Student: Which surface of the target does this binder cover?

Tutor: A mostly helical face of an HTH arsR-type domain-containing protein from Subtercola, where nonpolar side chains are bordered by charged ones. The 86-residue minibinder lays its second and third helices against it. Every structure and binding outcome here is computed by a model, not measured.

Student: The target sequence is: MSVSLVGHGDDYAAARAYRALGATSTRVEILRLVLASGEVSAAELMAALALTRNGVHHHLRALTDDGLLLERHTTHPRGSGPITYWRADPDEVLTMLEDLTAHVMSAAHLPTP

The starting binder is: SKREIEELVREVRRIMREIRRKAEEAERAGDREAREHAERMRRELRRLEEVVRFIERAELPPEMYDVALFLLELALYMARIILRNV

Predicted starting complex, target first:
């Protein structure tokens, strides 16, 4: 495991927020698909993005840990056993976007008066 | 580049205007569920406006252009989703 870059002050807080969001095109695409579909399974993301199972679960775990996705554990619609779906909370995505923007731009995010 | 940032801001704002128009139409539909939906859209719209205004105001150094572009791309996608759910 490579050592992450650390120790550069407030610019690092912005870079960490950018990295924690996983500002790769893949995590953005996952958010797009989830927001567009309402809910997705890992298999649907694997097919849509041409990713491996481990690759998809890596991104889903990161987005879920950051609160942007919510897991729903249920039974497959055809009764074939357990399945997990992920959905986005649009309010949480907007909150993250607001917080990240305020942090990155170094200006106070002013609440509506 | 700064030009790319300005282009994305214009596109996000174009979609935001369409959302505003759709929210006004839903508000005129008159029943409680339609008005609650319109209120939700307008709250989301105000939140997007704050993000966009913040980026426009910030006068970014060039090393932050990639981050600003990322934030605007996400804002653009959120705007498109909000519009689609109208």
């Amino acid at each position: 495991m490579s050592v992450s870059l650390v120790g550069h002050g407030d610019d690092y807080a912005a870079a960490r927020a950018y990295r924690a969001l996983g500002a790769t095109s893949t995590r953005v695409e996952i958010l797009r698909l989830v927001l567009a579909s309402g809910e997705v399974s890992a298999a649907e993301l694997m097919a849509a993005l041409a990713l491996t199972r481990n690759g998809v679960h890596h991104h889903l775990r990161a987005l879920t840990d950051d609160g942007l996705l919510l897991e729903r554990h249920t039974t497959h619609p055809r009764g074939s056993g357990p399945i997990t779906y992920w959905r986005a909370d649009p309010d949480e995505v907007l909150t993250m976007l607001e917080d990240l923007t305020a942090h990155v731009m170094s200006a106070a995010h002013l609440p509506t008066p | 580049s700064k030009r790319e940032i300005e282009e994305l801001v214009r596109e996000v704002r174009r979609i935001m205007r369409e959302i505003r128009r759709k929210a006004e139409e839903a508000e005129r539909a008159g029943d409680r569920e339609a008005r609650e939906h319109a209120e939700r859209m307008r709250r989301e719209l105000r939140r997007l406006e704050e993000v966009v205004r913040f980026i426009e105001r910030a006068e970014l150094p060039p090393e932050m252009y990639d981050v600003a572009l990322f934030l605007l791309e996400l804002a653009l996608y959120m705007a498109r989703i909000i519009l689609r759910n109208v």

Each trial modifies the best design so far, the parent sequence. The first replacement is D to I at position 66, in the binder's third helix, where the aspartate has no consistent target partner. What happens?

Tutor: It is predicted to impair binding and is dropped. The model cannot place the variant reliably, and the contacts do not explain why.

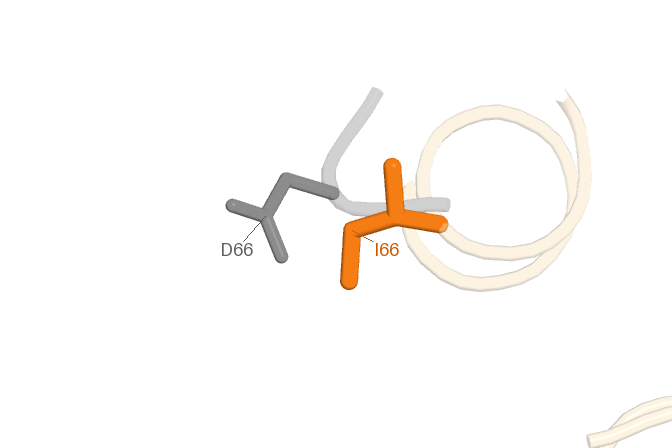
D to I at position 66, with the old side chain gray and the new one orange; target residues, blue in close-ups, are too distant to appear here. Only one of the repeated predictions is pictured each time, with dashes for its possible hydrogen bonds; the text goes by what most predictions agree on, which may be fewer bonds.

Student: Next come E to A at position 44, R to A at position 47 and F to L at position 70. Binder E44 touches target L94 near D91, R47 engages target L94, T95 and E98, and F70 rests against target Y18, A23 and V28.

Tutor: The set is disfavored by the calculation, with no dependable arrangement of the complex. Losing R47's salt bridge and hydrogen bond may contribute, but the three effects cannot be separated.

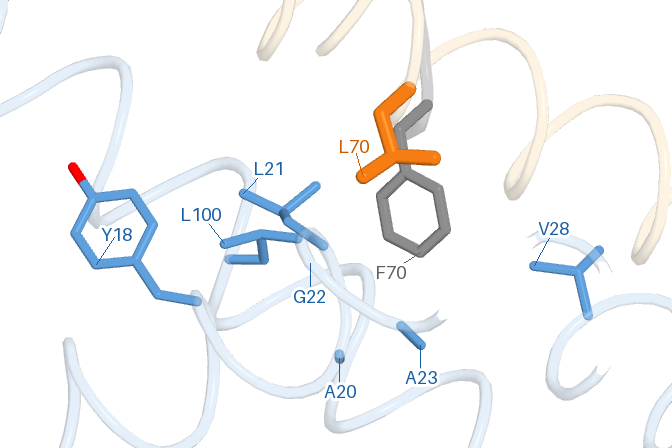
F to L at position 70, with target residues including Y18, A23 and V28.

Student: What about L to F at position 71? The leucine sits against target L97, L100 and T101.

Tutor: That gives a poorer predicted binder whose placement is uncertain. Perhaps the rigid ring is too bulky there.

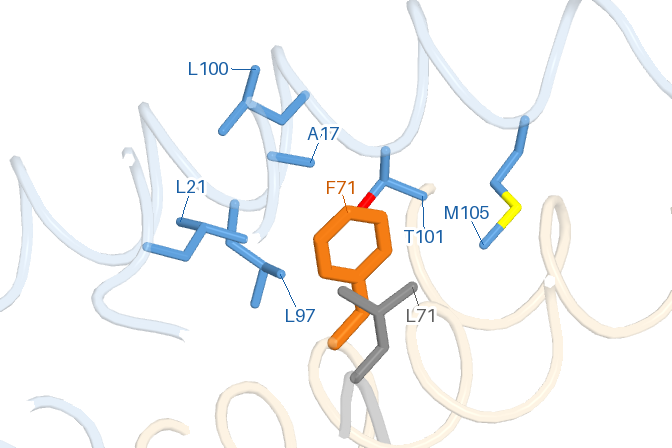
L to F at position 71, near target L97, L100 and T101.

Student: Now take R to Y at position 47, R to V at position 57 and A to I at position 58. Binder R47 pairs with target E98, R57 has no lasting contact, and A58 touches target M105.

Tutor: This variant is less likely to bind, by the model, and has no convincing docked position. The lost salt bridge is again a possible cause. The starting design remains the parent sequence.

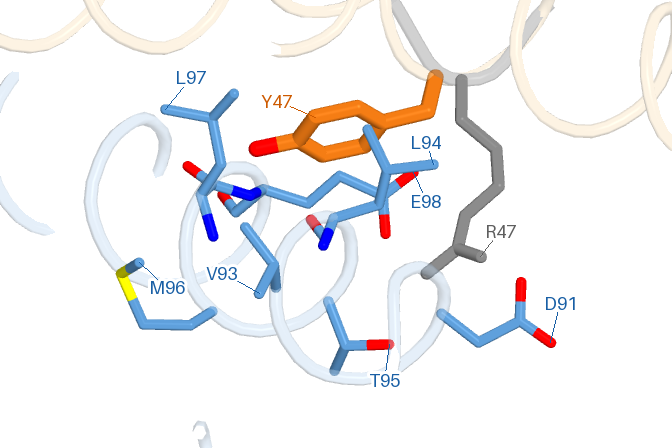
R to Y at position 47, overlaid on the parent sequence's pose beside target L94, T95 and E98.

Student: And E to R at position 50, a second-helix site with no regular target contact?

Tutor: Predicted binding is about the same, so it is not kept. Arginine finds no steady partner either.

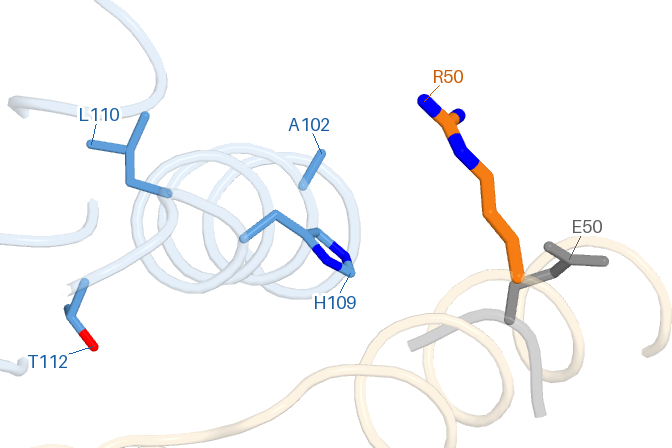
E to R at position 50, with target A102, H109, L110 and T112.

Student: What does I to Y at position 81 do? The isoleucine, late in the third helix, touches target L35.

Tutor: It is predicted to improve binding greatly, and it enters the parent sequence. Tyrosine keeps L35 and reaches target P90. Binder M78 also gains L35, and binder R84 hydrogen-bonds to the backbone of target A36. The longer, flat side chain probably seats this end of the helix better.

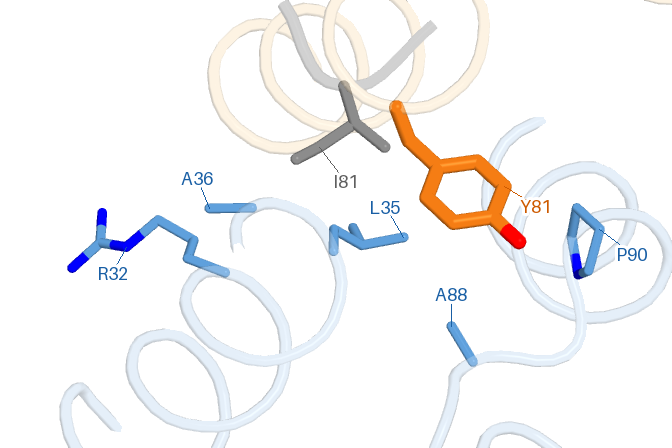
I to Y at position 81, among target L35, A36, A88 and P90.

Student: Nearby is M to T at position 78. The methionine contacts target L35, P90, V93 and L94.

Tutor: This is superior by the score and is carried forward. Threonine retains only V93 and L94, but binder Y81 now meets target G38 and hydrogen-bonds to the backbone of target A88, while binder M64 gains target A108. A smaller neighbor may give the tyrosine room to settle.

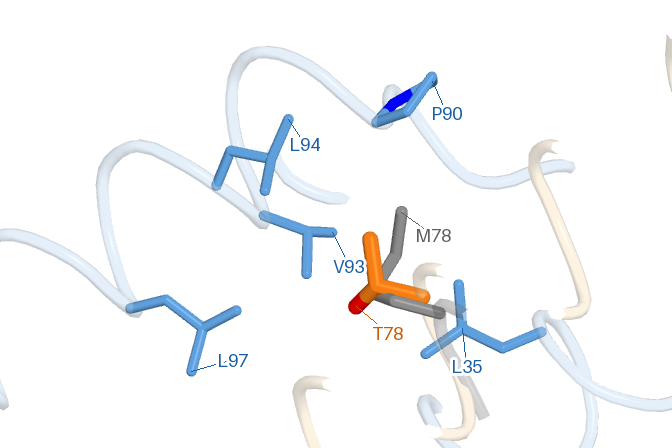
M to T at position 78, with target L35, P90, V93 and L94.

Student: How about E to R at position 39, where the glutamate makes no stable target contact?

Tutor: The prediction hardly moves, and the parent sequence stands. Binder R47 gains contact with target E98, and binder F70 with target G22, but the new arginine stays unengaged.

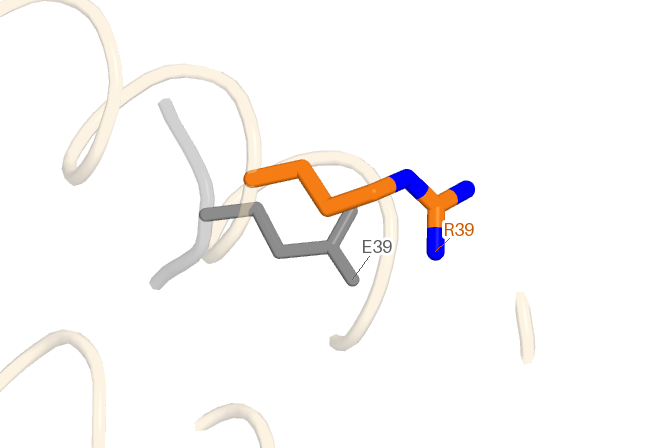
E to R at position 39, with no target residue close enough to draw.

Student: The next trial combines L to A at position 8, E to D at position 73 and Y to V at position 77. Binder L8 is off the interface, E73 grazes target R32, and Y77 lies against target R32, L35 and A36.

Tutor: Together they make a better predicted binder, and all three are kept. D73 forms a salt bridge with R32, V77 holds on to L35, and A8 stays off the interface. Removing the large ring might let R32 meet the shorter acid, though no single replacement can be credited.

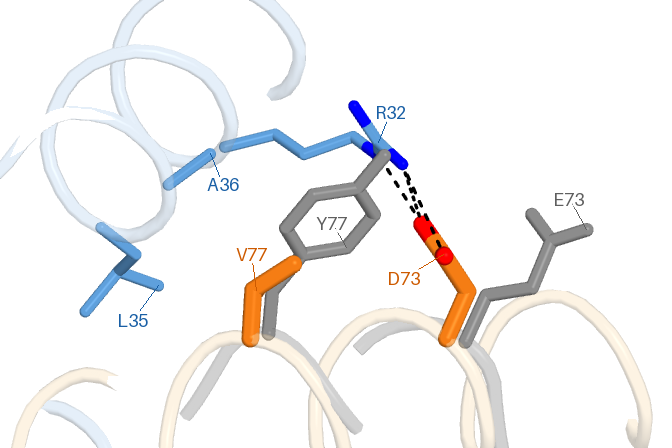
Y to V at position 77 and E to D at position 73, beside target R32, L35 and A36.

Student: What of F to R at position 54? The ring touches target T101, M105, T112 and P113.

Tutor: It is roughly level by the score and is not adopted. Arginine contacts target T101 and A102, and binder F70 gains target A23. Arginine's long nonpolar stem may partly substitute for the ring.

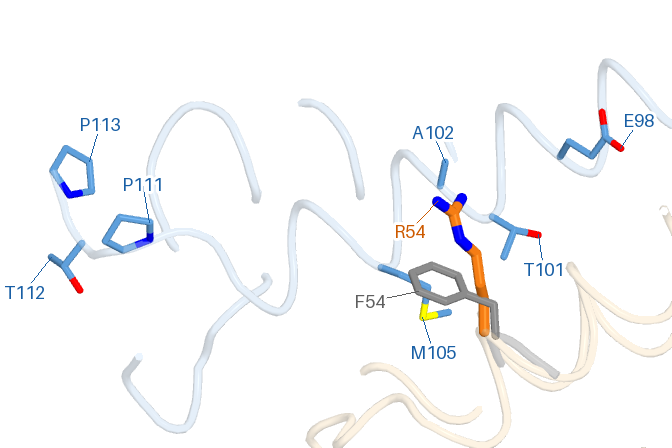
F to R at position 54, with target T101, A102, M105, T112 and P113.

Student: Consider E to N at position 44, I to A at position 55 and F to T at position 70. Binder E44 touches target L94 near the similarly charged D91, I55 skims target T101 and M105, and F70 meets target G22 and V28.

Tutor: The calculation has no clear preference, so the parent sequence stays. N44 hydrogen-bonds to D91, A55 loses contact, and T70 only brushes V28. The binder shifts, gaining contact with target P111 but losing the salt bridge from its R47 to D91. Gains and losses may cancel.

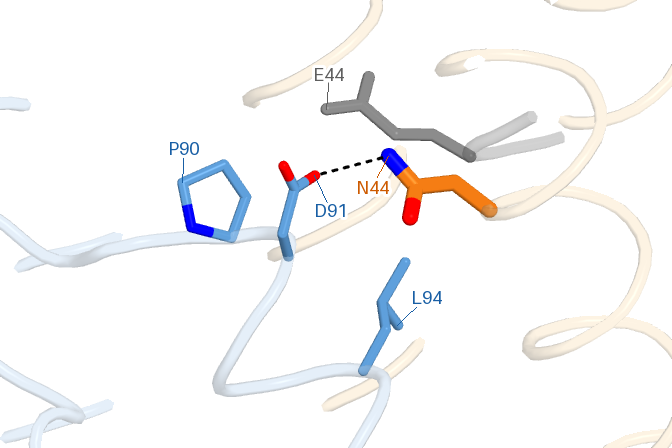
E to N at position 44, near target P90, D91 and L94.

Student: Then there are A to G at position 58, P to N at position 61 and E to R at position 63. In the binder's loop, A58 lightly touches target M105 and L110, and P61 grazes target A108. Binder E63 has a backbone hydrogen bond with target R19.

Tutor: The combination is inferior by the score. G58 still brushes M105, but N61 and R63 lack steady partners. A looser loop or positive charge near R19 could be responsible.

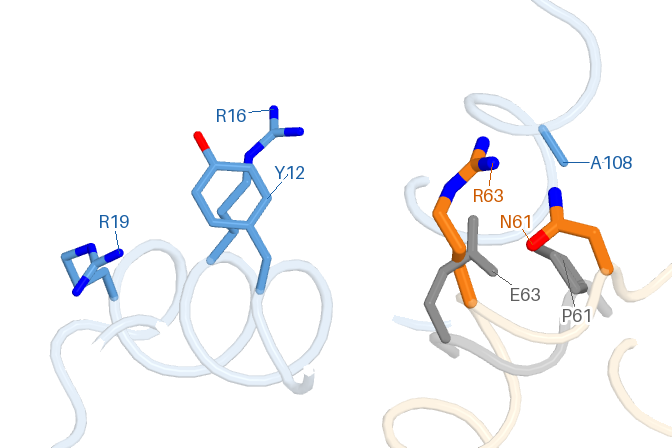
E to R at position 63 and P to N at position 61, with target Y12, R16, R19 and A108.

Student: What happens with L to M at position 71? The leucine now contacts target L100, T101 and V104.

Tutor: The calculation disfavors it. Methionine trades V104 for target L97, and despite gains elsewhere, binder V51, L60 and V67 lose target E98, M105 and V104, respectively. Since phenylalanine also fares worse, leucine's shape seems to matter beyond its being nonpolar.

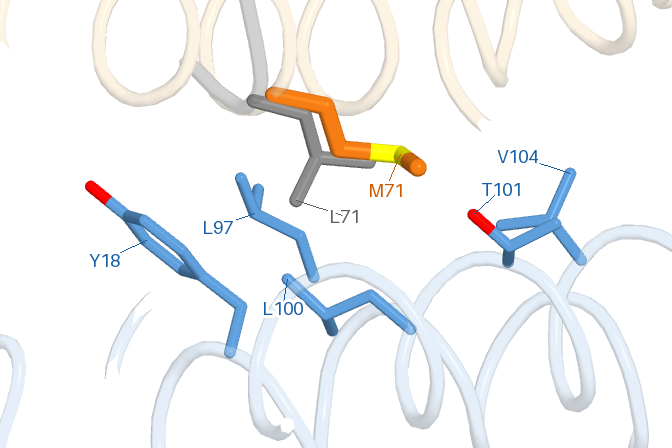
L to M at position 71, among target L97, L100, T101 and V104.

Student: And V to I at position 67, V to M at position 77 and Y to L at position 81? Binder V67 touches target Y18, R19 and V104, V77 touches target L35, and Y81 engages target L35, G38, A88 and P90.

Tutor: That is a far poorer predicted binder. I67 keeps only V104, M77 adds target R32, and L81 loses G38 and A88, including the hydrogen bond. Losing the tyrosine is a plausible cause, though this trial does not isolate it.

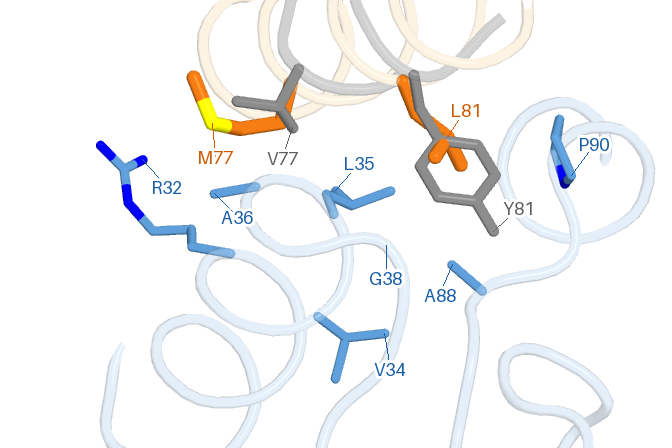
Y to L at position 81 and V to M at position 77, with target R32, L35, G38, A88 and P90.

Student: How does L to K at position 48 fare? This second-helix leucine rests against target L94.

Tutor: It is predicted to impair binding severely, leaving no trustworthy placement. Burying a charge against a nonpolar side chain is probably costly.

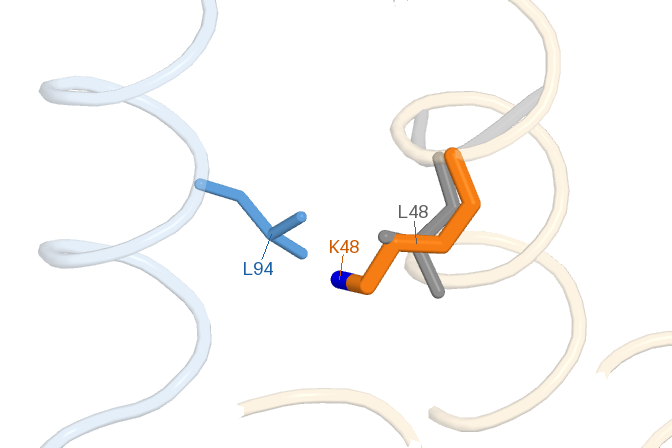
L to K at position 48, overlaid on the parent sequence's pose beside target L94.

Student: What about R to E at position 47? The arginine forms salt bridges with target D91 and E98, hydrogen-bonds to target T95 and touches target L94.

Tutor: By the model, the variant is less likely to bind. Glutamate keeps L94 but puts negative charge near E98. Binder R43 picks up a salt bridge with D91, apparently too little to compensate.

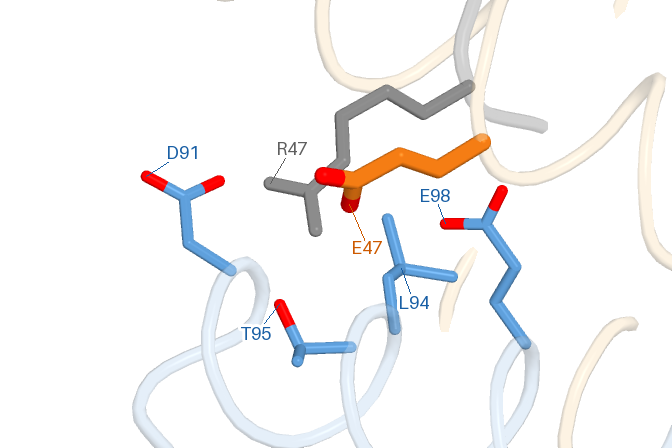
R to E at position 47, with target D91, L94, T95 and E98.

Student: How does M to F at position 64 turn out? The methionine, early in the third helix, lies against target V104 and A108.

Tutor: Predicted binding is essentially unchanged, and methionine stays. The ring meets target A107 and A108, while binder F54 loses target T101 and M105, and binder L71 also loses T101. This site may have room for a larger side chain without rewarding it.

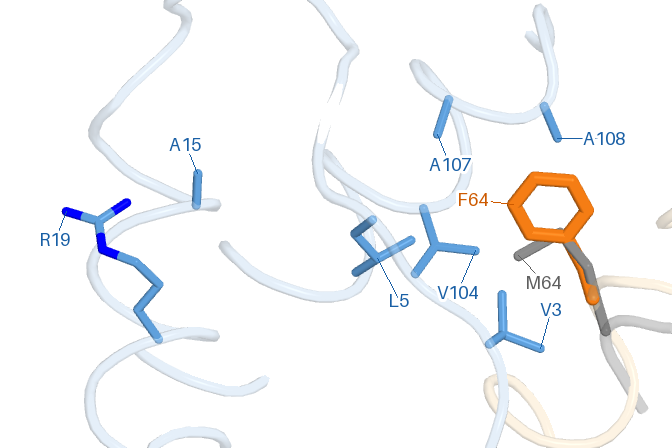
M to F at position 64, near target V104, A107 and A108.

Student: And Y to I at position 81? The tyrosine touches target L35, G38, A88 and P90, and hydrogen-bonds to the A88 backbone.

Tutor: It is strongly disfavored by the calculation. Isoleucine still reaches L35, A88 and P90, but G38 and the hydrogen bond are lost, and binder V77 leaves L35. This lone replacement suggests that tyrosine's reach and hydroxyl supply something a smaller nonpolar residue cannot.

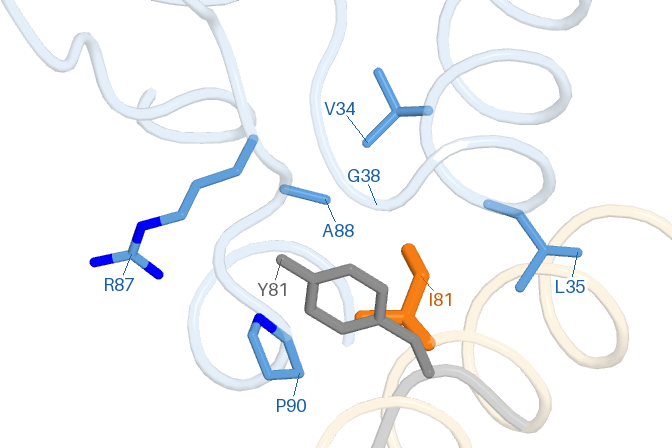
Y to I at position 81, among target L35, G38, A88 and P90.

Student: Which design comes out best?

Tutor: The one carrying A8, D73, V77, T78 and Y81. It is a far better predicted binder than the start, with a confidently modelled interface. Its sequence is: SKREIEEAVREVRRIMREIRRKAEEAERAGDREAREHAERMRRELRRLEEVVRFIERAELPPEMYDVALFLLDLALVTARYILRNV

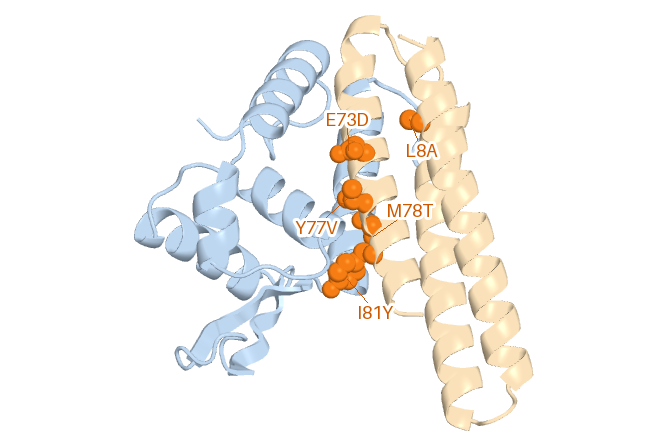
The final complex, with the target pale blue, the binder pale orange and side chains that differ from the start as orange spheres.

Student: So what does this target want from a binder?

Tutor: On the binder's third helix, the predictions most clearly favor tyrosine at 81, lying against target L35 and P90 and hydrogen-bonding to the A88 backbone. They prefer a small threonine beside it at 78 and, as part of a combined change, valine at 77 with aspartate at 73 facing target R32. At 71, against target L100, T101 and V104, they favor leucine over phenylalanine or methionine.

On the second helix, they favor a nonpolar leucine at 48 against target L94, and a positive arginine at 47 between target D91 and E98. By these predictions, the things to avoid are lysine at 48, an acid at 47 and a smaller, purely nonpolar side chain at 81.